# Reshaping a minibinder's interface with fatty-acid-CoA ligase

The starting design is a 93-residue minibinder that lays two helices and their connecting loop against a fatty-acid-CoA ligase from Actinomycetota. Every structure and every effect on binding described here is a computational prediction, not a measurement.

Target sequence, possibly a single domain of the enzyme: MSINSGGEKVYPEEVEAALKGHPDVFDALVVGVPDPRYGQQVAAVVQARPGCRPSLAELDSFVRSEIAGYKVPRSLWFVDEVKRSPAGKPDYRWAKEQTEARPADDVHAGHVTSGS

Starting design: NEEEEEEEGEYPPELSKKLLKSYEKQVEYSEDFIEMLEESESETVPIYLRGALKDLRRILRKVRKLSPSPKRRKLIRKIKRLMRKVKRLLAQQ

Computed backbone of the complex, before any changes:
């Protein structure tokens, strides 16, 4: 499974691994969300460790040394627990539903929305 | 100076053409991102600008490994122009 952003493929597992290297991130699933220019843009659904809530800017700064810029999430949703099958298989449909159910908790500096 | 323009490719021409197309798209993505940041008044703009600069440096290193071509030369010049732009924007912070 891959995300297509402007003709470039993004594999969620690569981005997820980079995000989970951050000490405040317990788990993450990465999905594509609609983007009028690129078809999809990368988004992250993150389970933070207890007492933590890293900003998207902080996560961006952290992962850019490991992954190319077009793969870095531009929007972020926090969840209490990432949904996985009993065998640990990621539930990407559930993750996508989180991004459709409500506005992102954080967005990159270039994203303009009246309701943060 | 001129040392950044005396690059020799490490990859075969066929692979270089394929990779060049991908890097052109990645640079276009970076350009659009920088333009969005220019229009933003967010406190986080400098963080994202520094991220964009790191990304452009990585792309430049990879493009320099491709076989020499007019398209490669043009892309390198564009990357350098964008890097100067980001540095200028950061200095204005």

The binder's first helix runs from the target's Glu8 and Tyr70, past Arg37, Tyr38 and Arg74, to a target loop bearing His108, Ala109 and Gly110. The binder turns beside that loop, and its second helix returns along the target's Ala57, Asp60, Arg64 and Gly69. Each mutant is made from the running best, initially the starting design, and compared with it.

## The connecting loop and the first helix

S40V replaces the binder's Ser40, a loop residue that hydrogen-bonds to the backbone of the target's Ala109. The mutation is expected to weaken binding. Valine rests against Ala109, but its side chain cannot form a hydrogen bond, and the binder's Ser42 loses its own contact there. Nonpolar contact seems a poor substitute for the polar link.

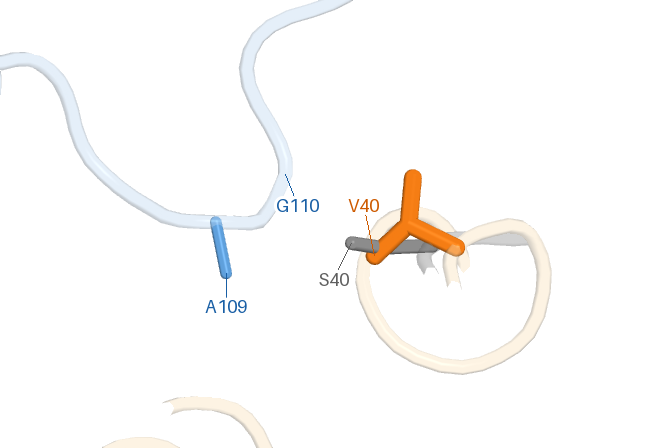
S40V beside the target's Ala109 and Gly110, with the old side chain gray, the new one orange and target residues blue. These views use one predicted model apiece and draw its polar contacts as dashes; the text goes by what most predictions agree on, which may be fewer bonds.

Y29D changes Tyr29 in the binder's first helix, which lies against the target's Tyr38, Tyr70 and Arg74 and hydrogen-bonds to that arginine. Against the running best, predicted binding is far weaker. The mutant cannot be placed reliably on the target. Although an acid might seem suited to arginine, aspartate is probably too short to fill the ring's space.

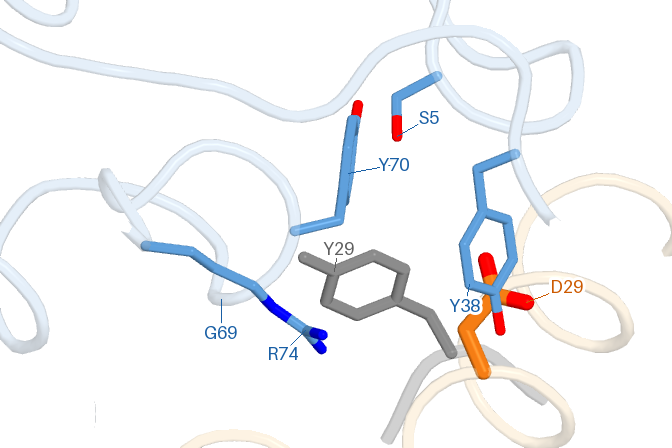
Y29D laid onto the earlier design's pose, with the target's Tyr38, Tyr70 and Arg74.

One helical turn away, Q26Y replaces a binder glutamine that leans on the target's Tyr70. The modeling suggests that this greatly loosens binding. No trustworthy arrangement of the complex emerges, so the cause is uncertain, but a rigid ring may not fit where the flexible glutamine does.

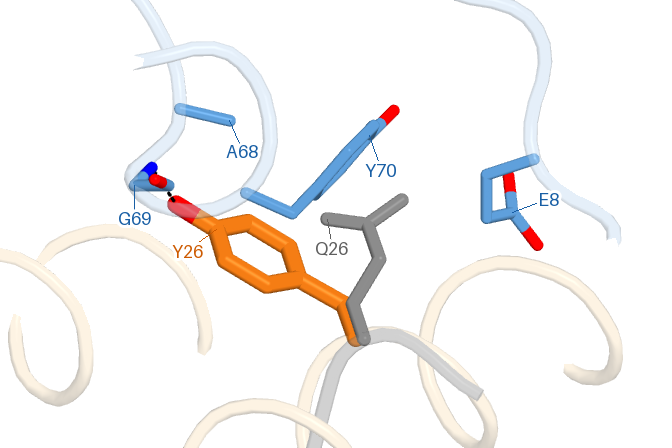
Q26Y with the target's Glu8, Ala68, Gly69 and Tyr70.

## The face of the second helix

D55E lengthens the binder's Asp55, which hydrogen-bonds to the backbone of the target's Gly69. Predicted binding goes down sharply, and the binder's position becomes uncertain. Because the charge is unchanged, reach is the likely issue: a backbone partner has little freedom to accommodate an extra methylene group.

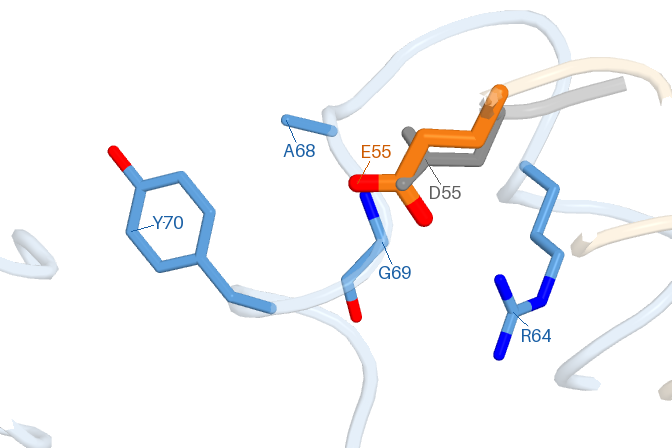
D55E laid onto the earlier design's pose, with the target's Arg64, Ala68, Gly69 and Tyr70.

Y48L alters the binder's Tyr48, which touches the target's Ala57, Asp60, His108 and Ala109 and hydrogen-bonds to the Ala57 backbone. In the prediction, this mutant seems to bind far less strongly than the running best. Its contacts cannot be assigned with confidence. Leucine is hydrophobic, but presumably lacks the length and polar tip needed to bridge the target's helix and loop.

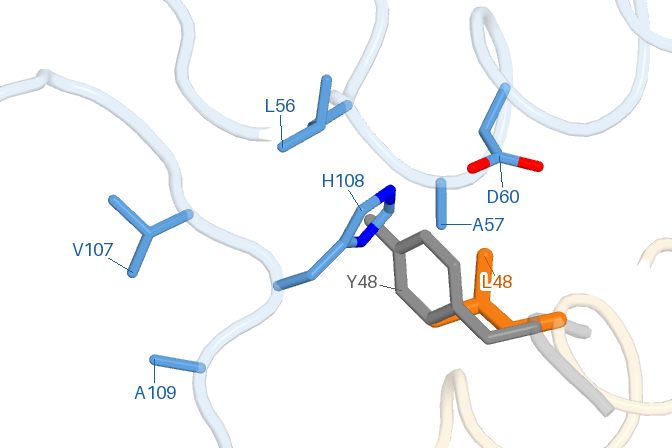
Y48L among the target's Ala57, Asp60, His108 and Ala109.

Y48A trims the same bridging tyrosine to a methyl group. This is expected to weaken binding greatly, and again no dependable placement results. Alanine is unlikely to clash with anything, which points to the missing tyrosine interactions as the cause. The starting design remains the running best.

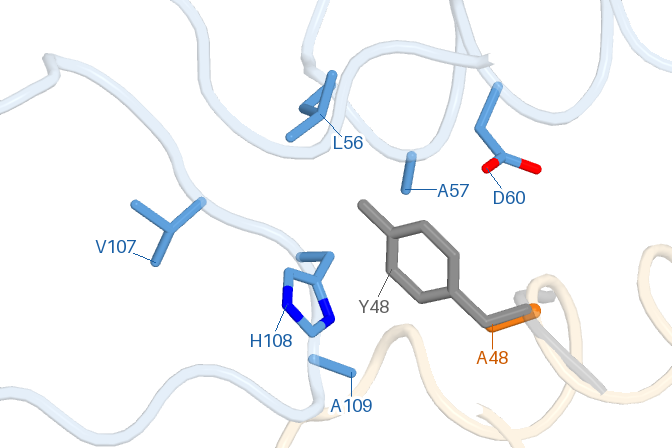
Y48A laid onto the earlier design's pose, with the target's Ala57, Asp60, His108 and Ala109.

## Around the target's Arg74, His108 and Ala109

F33Y adds a hydroxyl to Phe33 in the binder's first helix, whose ring sits against the target's Arg74 and His108. The modeled complex suggests that this tightens binding, and the mutant becomes the running best. Tyr33 keeps the ring contacts and gains hydrogen bonds to the target's Arg64 and His108. The binder's Leu37 shifts from the target's Ala109 to His108, while the binder's Arg58 meets the target's Ala68. The gain probably comes from reaching polar partners without giving up packing.

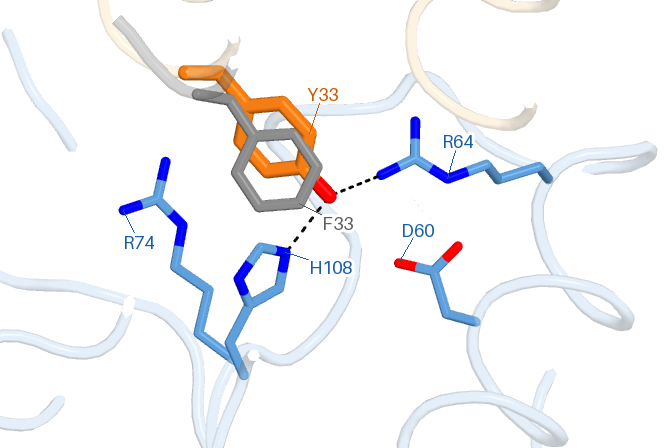
F33Y with the target's Asp60, Arg64, Arg74 and His108.

S42Y enlarges the binder's loop residue Ser42, which touches the target's Ala109. Computed binding falls steeply. Tyrosine reaches only that same alanine, and the binder's Lys54 loses contact with the target's Arg64. These changes hardly explain so large a loss, though the loop may tolerate bulk poorly.

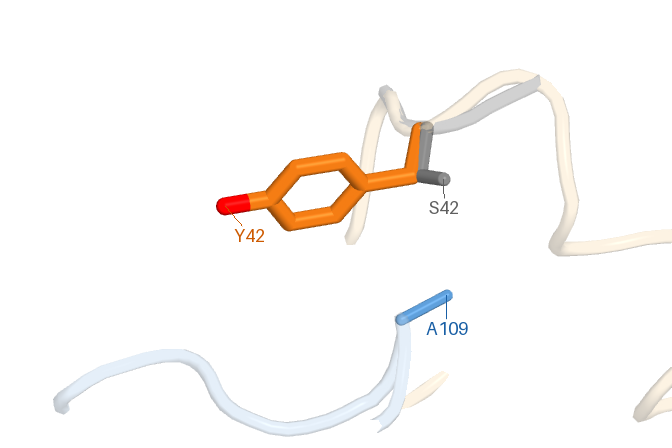
S42Y beside the target's Ala109.

Y29M puts a flexible chain where the binder's Tyr29 meets the target's Tyr38, Tyr70 and Arg74. As modeled, the mutant appears to bind less strongly than the running best. Methionine still touches the target tyrosines but no longer engages Arg74, and the binder's Met36 loses that arginine too. Hydrophobic packing apparently does only part of Tyr29's job.

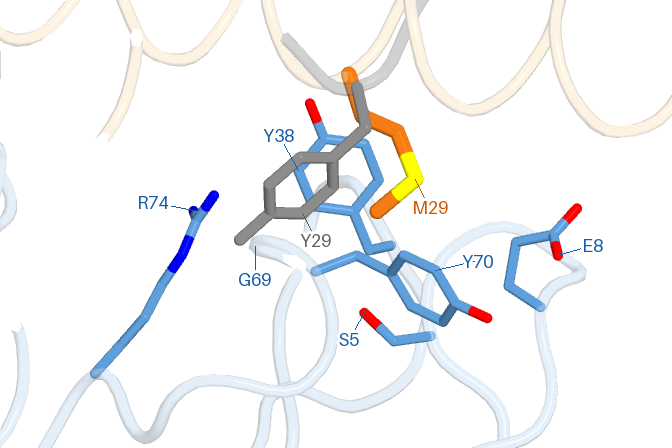
Y29M with the target's Tyr38, Tyr70 and Arg74.

S40L substitutes leucine for the binder serine that hydrogen-bonds to the target's Ala109 backbone. It is expected to weaken binding. Leucine lies against the target's Ala109 and Gly110 without that bond. Farther off, the binder's Ser22 loses its hydrogen bond to the target's Glu8, and the binder's Tyr29 stops packing against the target's Tyr38 and Arg74. As with valine, the missing backbone bond is a plausible cause.

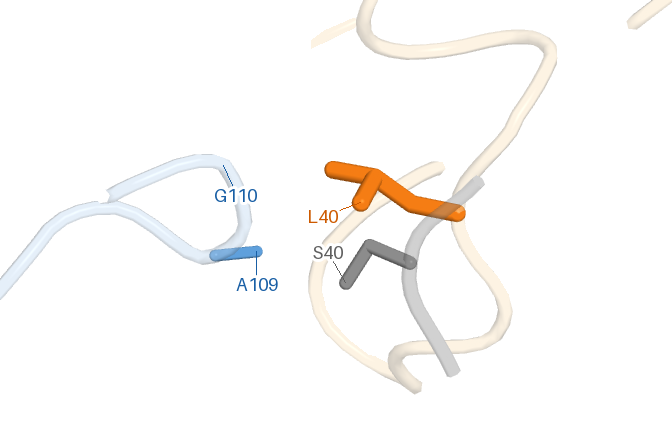
S40L beside the target's Ala109 and Gly110.

Y29W places a larger ring at binder position 29, where tyrosine contacts the target's Tyr38, Tyr70 and Arg74. Compared with the running best, the prediction is weaker binding. Tryptophan touches the target's Tyr38, Gly69 and Tyr70 but misses Arg74, and the binder's Leu37 parts from the target's His108. Together with methionine, this suggests that the link to Arg74 matters.

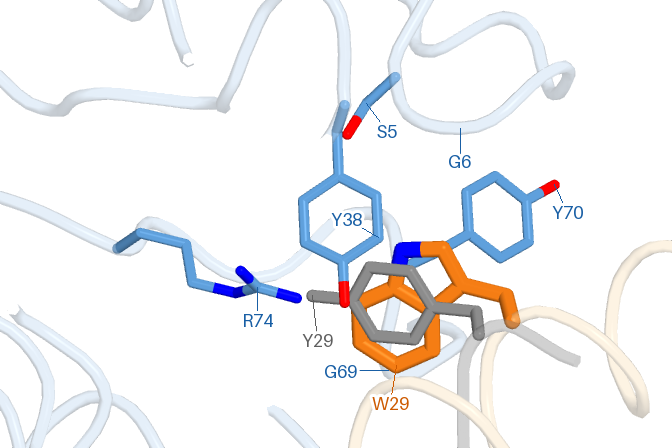
Y29W with the target's Tyr38, Gly69, Tyr70 and Arg74.

## The flanks at the target's Ala68 and Arg37

R58Y replaces Arg58 in the binder's second helix, which now rests on the target's Ala68. The modeled complex suggests much looser binding. Tyrosine finds no lasting partner on the target, although the binder's Leu37 regains the target's Ala109. Arginine's reach or charge may be what counts, since in the starting design it hydrogen-bonds to the target backbone at Arg64 and Ile67.

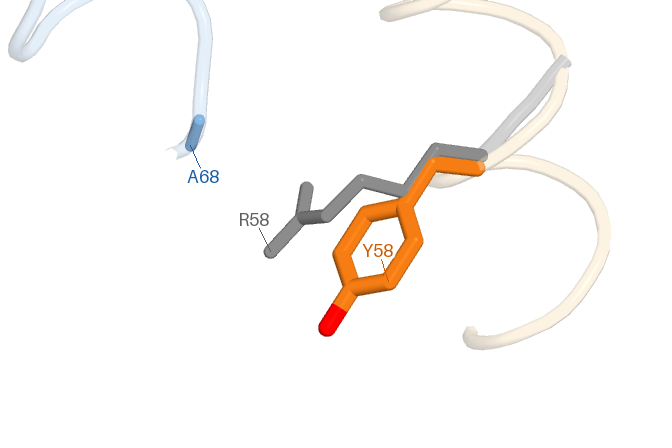
R58Y near the target's Ala68.

M36E introduces an acid at Met36 in the binder's first helix, which contacts the target's Arg74 and Gly110. Predicted binding goes up, and M36E joins F33Y in the running best. Glutamate keeps the Gly110 contact, forms salt bridges with the target's Arg37 and Arg74, and hydrogen-bonds to its Tyr38. The binder's Leu37 picks up the target's Ala109, while the binder's Tyr29 stops packing against Arg74. A negative charge probably suits this basic patch better than neutral methionine does.

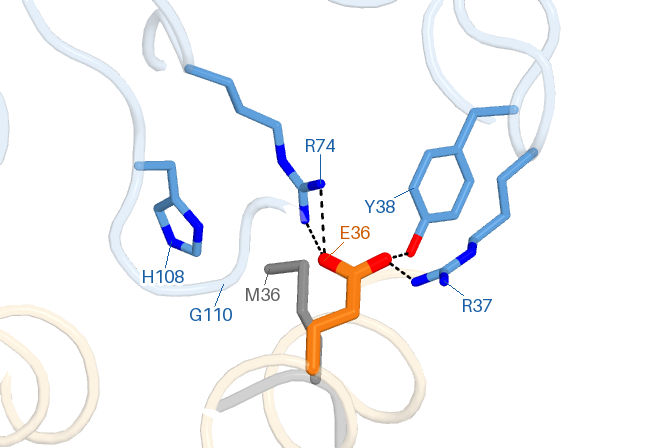
M36E with the target's Arg37, Tyr38, Arg74 and Gly110.

## The center of the interface and positions outside it

Y48Q offers an amide in place of the binder tyrosine that spans from the target's Ala57 and Asp60 to His108 and Ala109. By prediction, this mutant seems to bind much less strongly than the running best. Glutamine keeps the loop side and hydrogen-bonds to the Ala109 backbone, but lets go of Ala57 and Asp60. The binder's Tyr33 also loses its hydrogen bonds, and its Leu37 leaves the target's His108. Every replacement tried here fits the idea that Tyr48 is needed to span both surfaces.

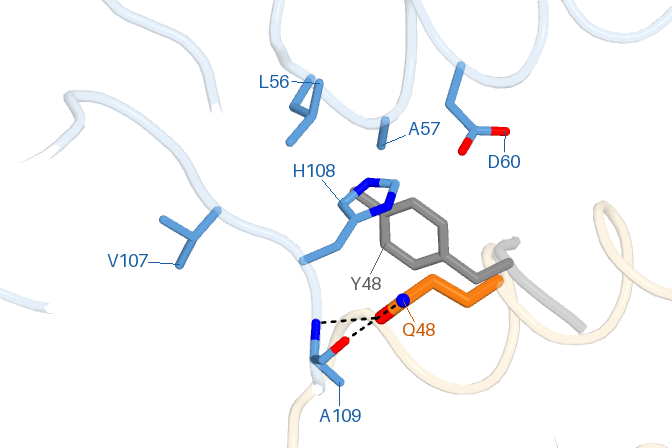
Y48Q among the target's Ala57, Asp60, His108 and Ala109.

S30N changes Ser30, a residue in the binder's first helix with no persistent target contact. The mutation is expected to improve binding, and it is carried forward with F33Y and M36E. Asparagine has no regular target partner either, but the binder's Lys25 gains a salt bridge to the target's Glu8. The effect may be indirect, and the contacts do not show how it arises.

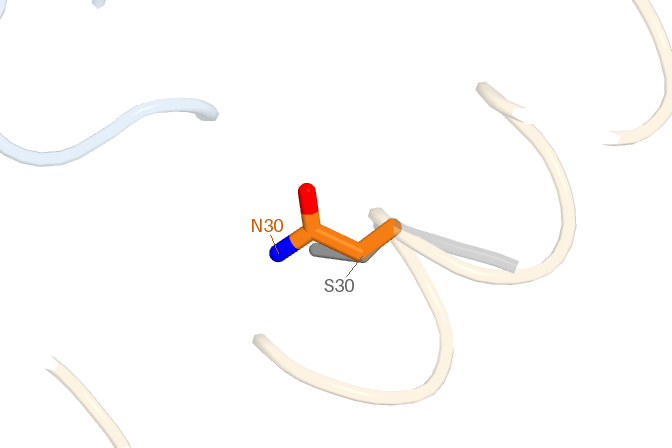
S30N, with no target residue close enough to be drawn.

Y33E puts an acid in place of the binder's Tyr33, which hydrogen-bonds to the target's Arg64 and His108 and lies against Arg74 and His108. Relative to the running best, computed binding is weaker. Glutamate forms a salt bridge with Arg64 and holds on to His108, but loses Arg74 and sits near the target's Asp60. The binder's Gly51 loses its backbone hydrogen bond to Arg64, and the binder's Asp55 shifts its packing from the target's Gly69 to Arg64. Repulsion from Asp60 and the missing ring likely outweigh the new salt bridge.

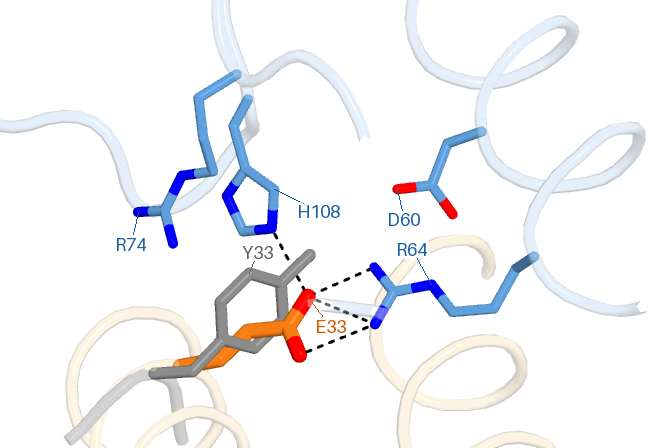
Y33E with the target's Asp60, Arg64, Arg74 and His108.

S67A removes the hydroxyl from Ser67, in a binder loop away from the target. The modeled complex suggests essentially unchanged binding, so the running best keeps serine. Alanine also stays clear of the target, which probably explains the indifference.

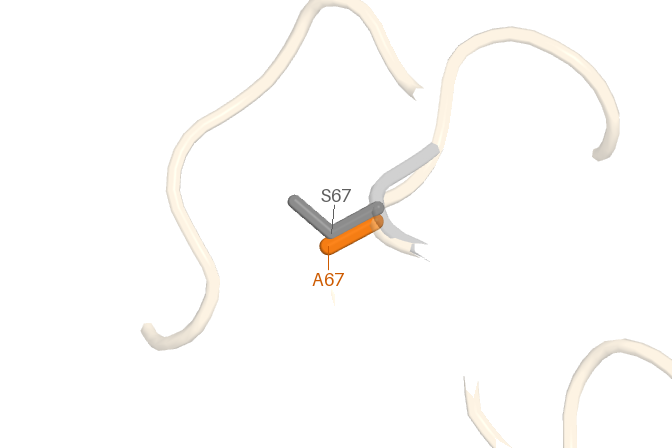
S67A, with no target residue near enough to be shown.

## Beside the target's Gly69

D55T places a neutral, branched side chain at the binder's Asp55, which touches the target's Gly69 and hydrogen-bonds to its backbone. Predicted binding drops a long way. Threonine bonds to the target's Arg64 instead, and the binder's Gly51 loses its backbone bond to that arginine. The new link apparently cannot make up for those lost.

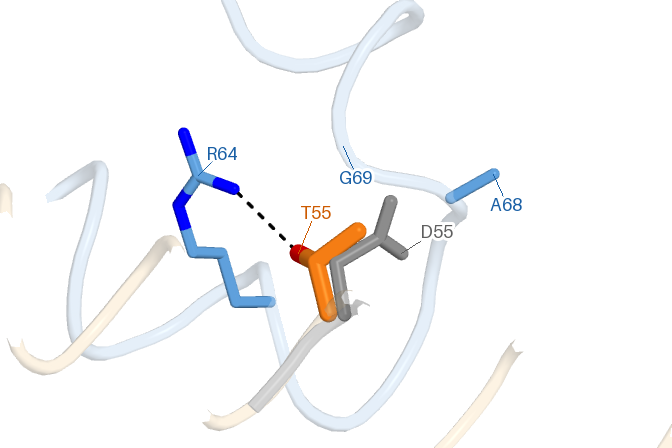
D55T with the target's Arg64, Ala68 and Gly69.

D55N keeps the approximate shape of the binder aspartate at the target's Gly69 but removes its charge. As computed, the mutant seems to bind far less strongly than the running best, and it has no well-defined position on the target. Gly69 lies at the start of a target helix, where exposed backbone NH groups often favor a carboxylate. With the glutamate and threonine results, this suggests that both charge and length matter.

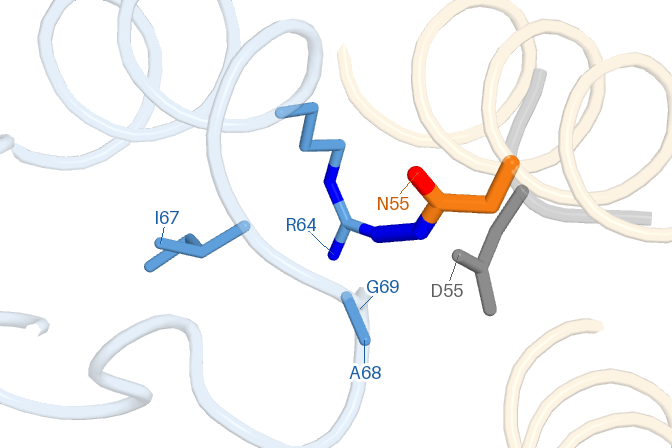
D55N with the target's Arg64, Ile67, Ala68 and Gly69.

## What the target wants from a binder

The best design overall is S30N/F33Y/M36E. It is predicted to bind far more strongly than the starting design, and its interface is modeled with confidence.

Final design: NEEEEEEEGEYPPELSKKLLKSYEKQVEYNEDYIEELEESESETVPIYLRGALKDLRRILRKVRKLSPSPKRRKLIRKIKRLMRKVKRLLAQQ

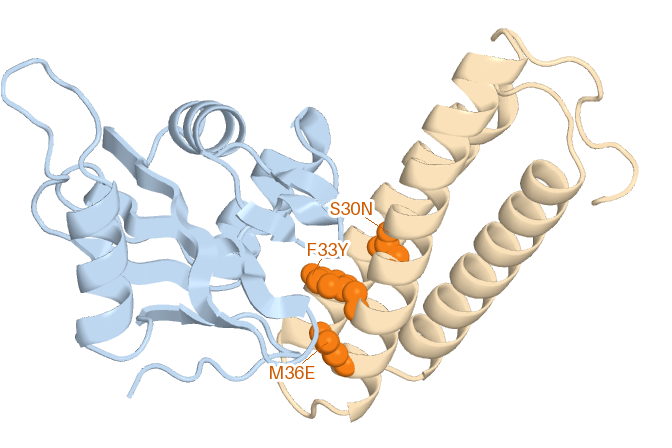
The final complex, with the target pale blue, the binder pale orange and the S30N/F33Y/M36E side chains as orange spheres.

On the binder's first helix, the predictions favor tyrosines that both pack and hydrogen-bond: Tyr29 at the target's Tyr70 and Arg74, and Tyr33 at its Arg64, Arg74 and His108. They also favor glutamate at binder position 36, facing the target's Arg37 and Arg74, along with glutamine over tyrosine at 26 and, for unclear reasons, asparagine at 30.

On the binder's second helix, they favor Tyr48 bridging the target's helix and loop, Asp55 presenting a short, charged side chain to the target's Gly69 backbone, and arginine over tyrosine at 58, although that arginine makes no steady contact in the final complex. In the connecting loop, they favor small polar serines at 40 and 42.

The predictions argue against bulky or nonpolar replacements in that loop, against an acid next to the target's Asp60, and against giving up hydrogen bonds to the target backbone, where even a conservative change such as aspartate to glutamate can be costly.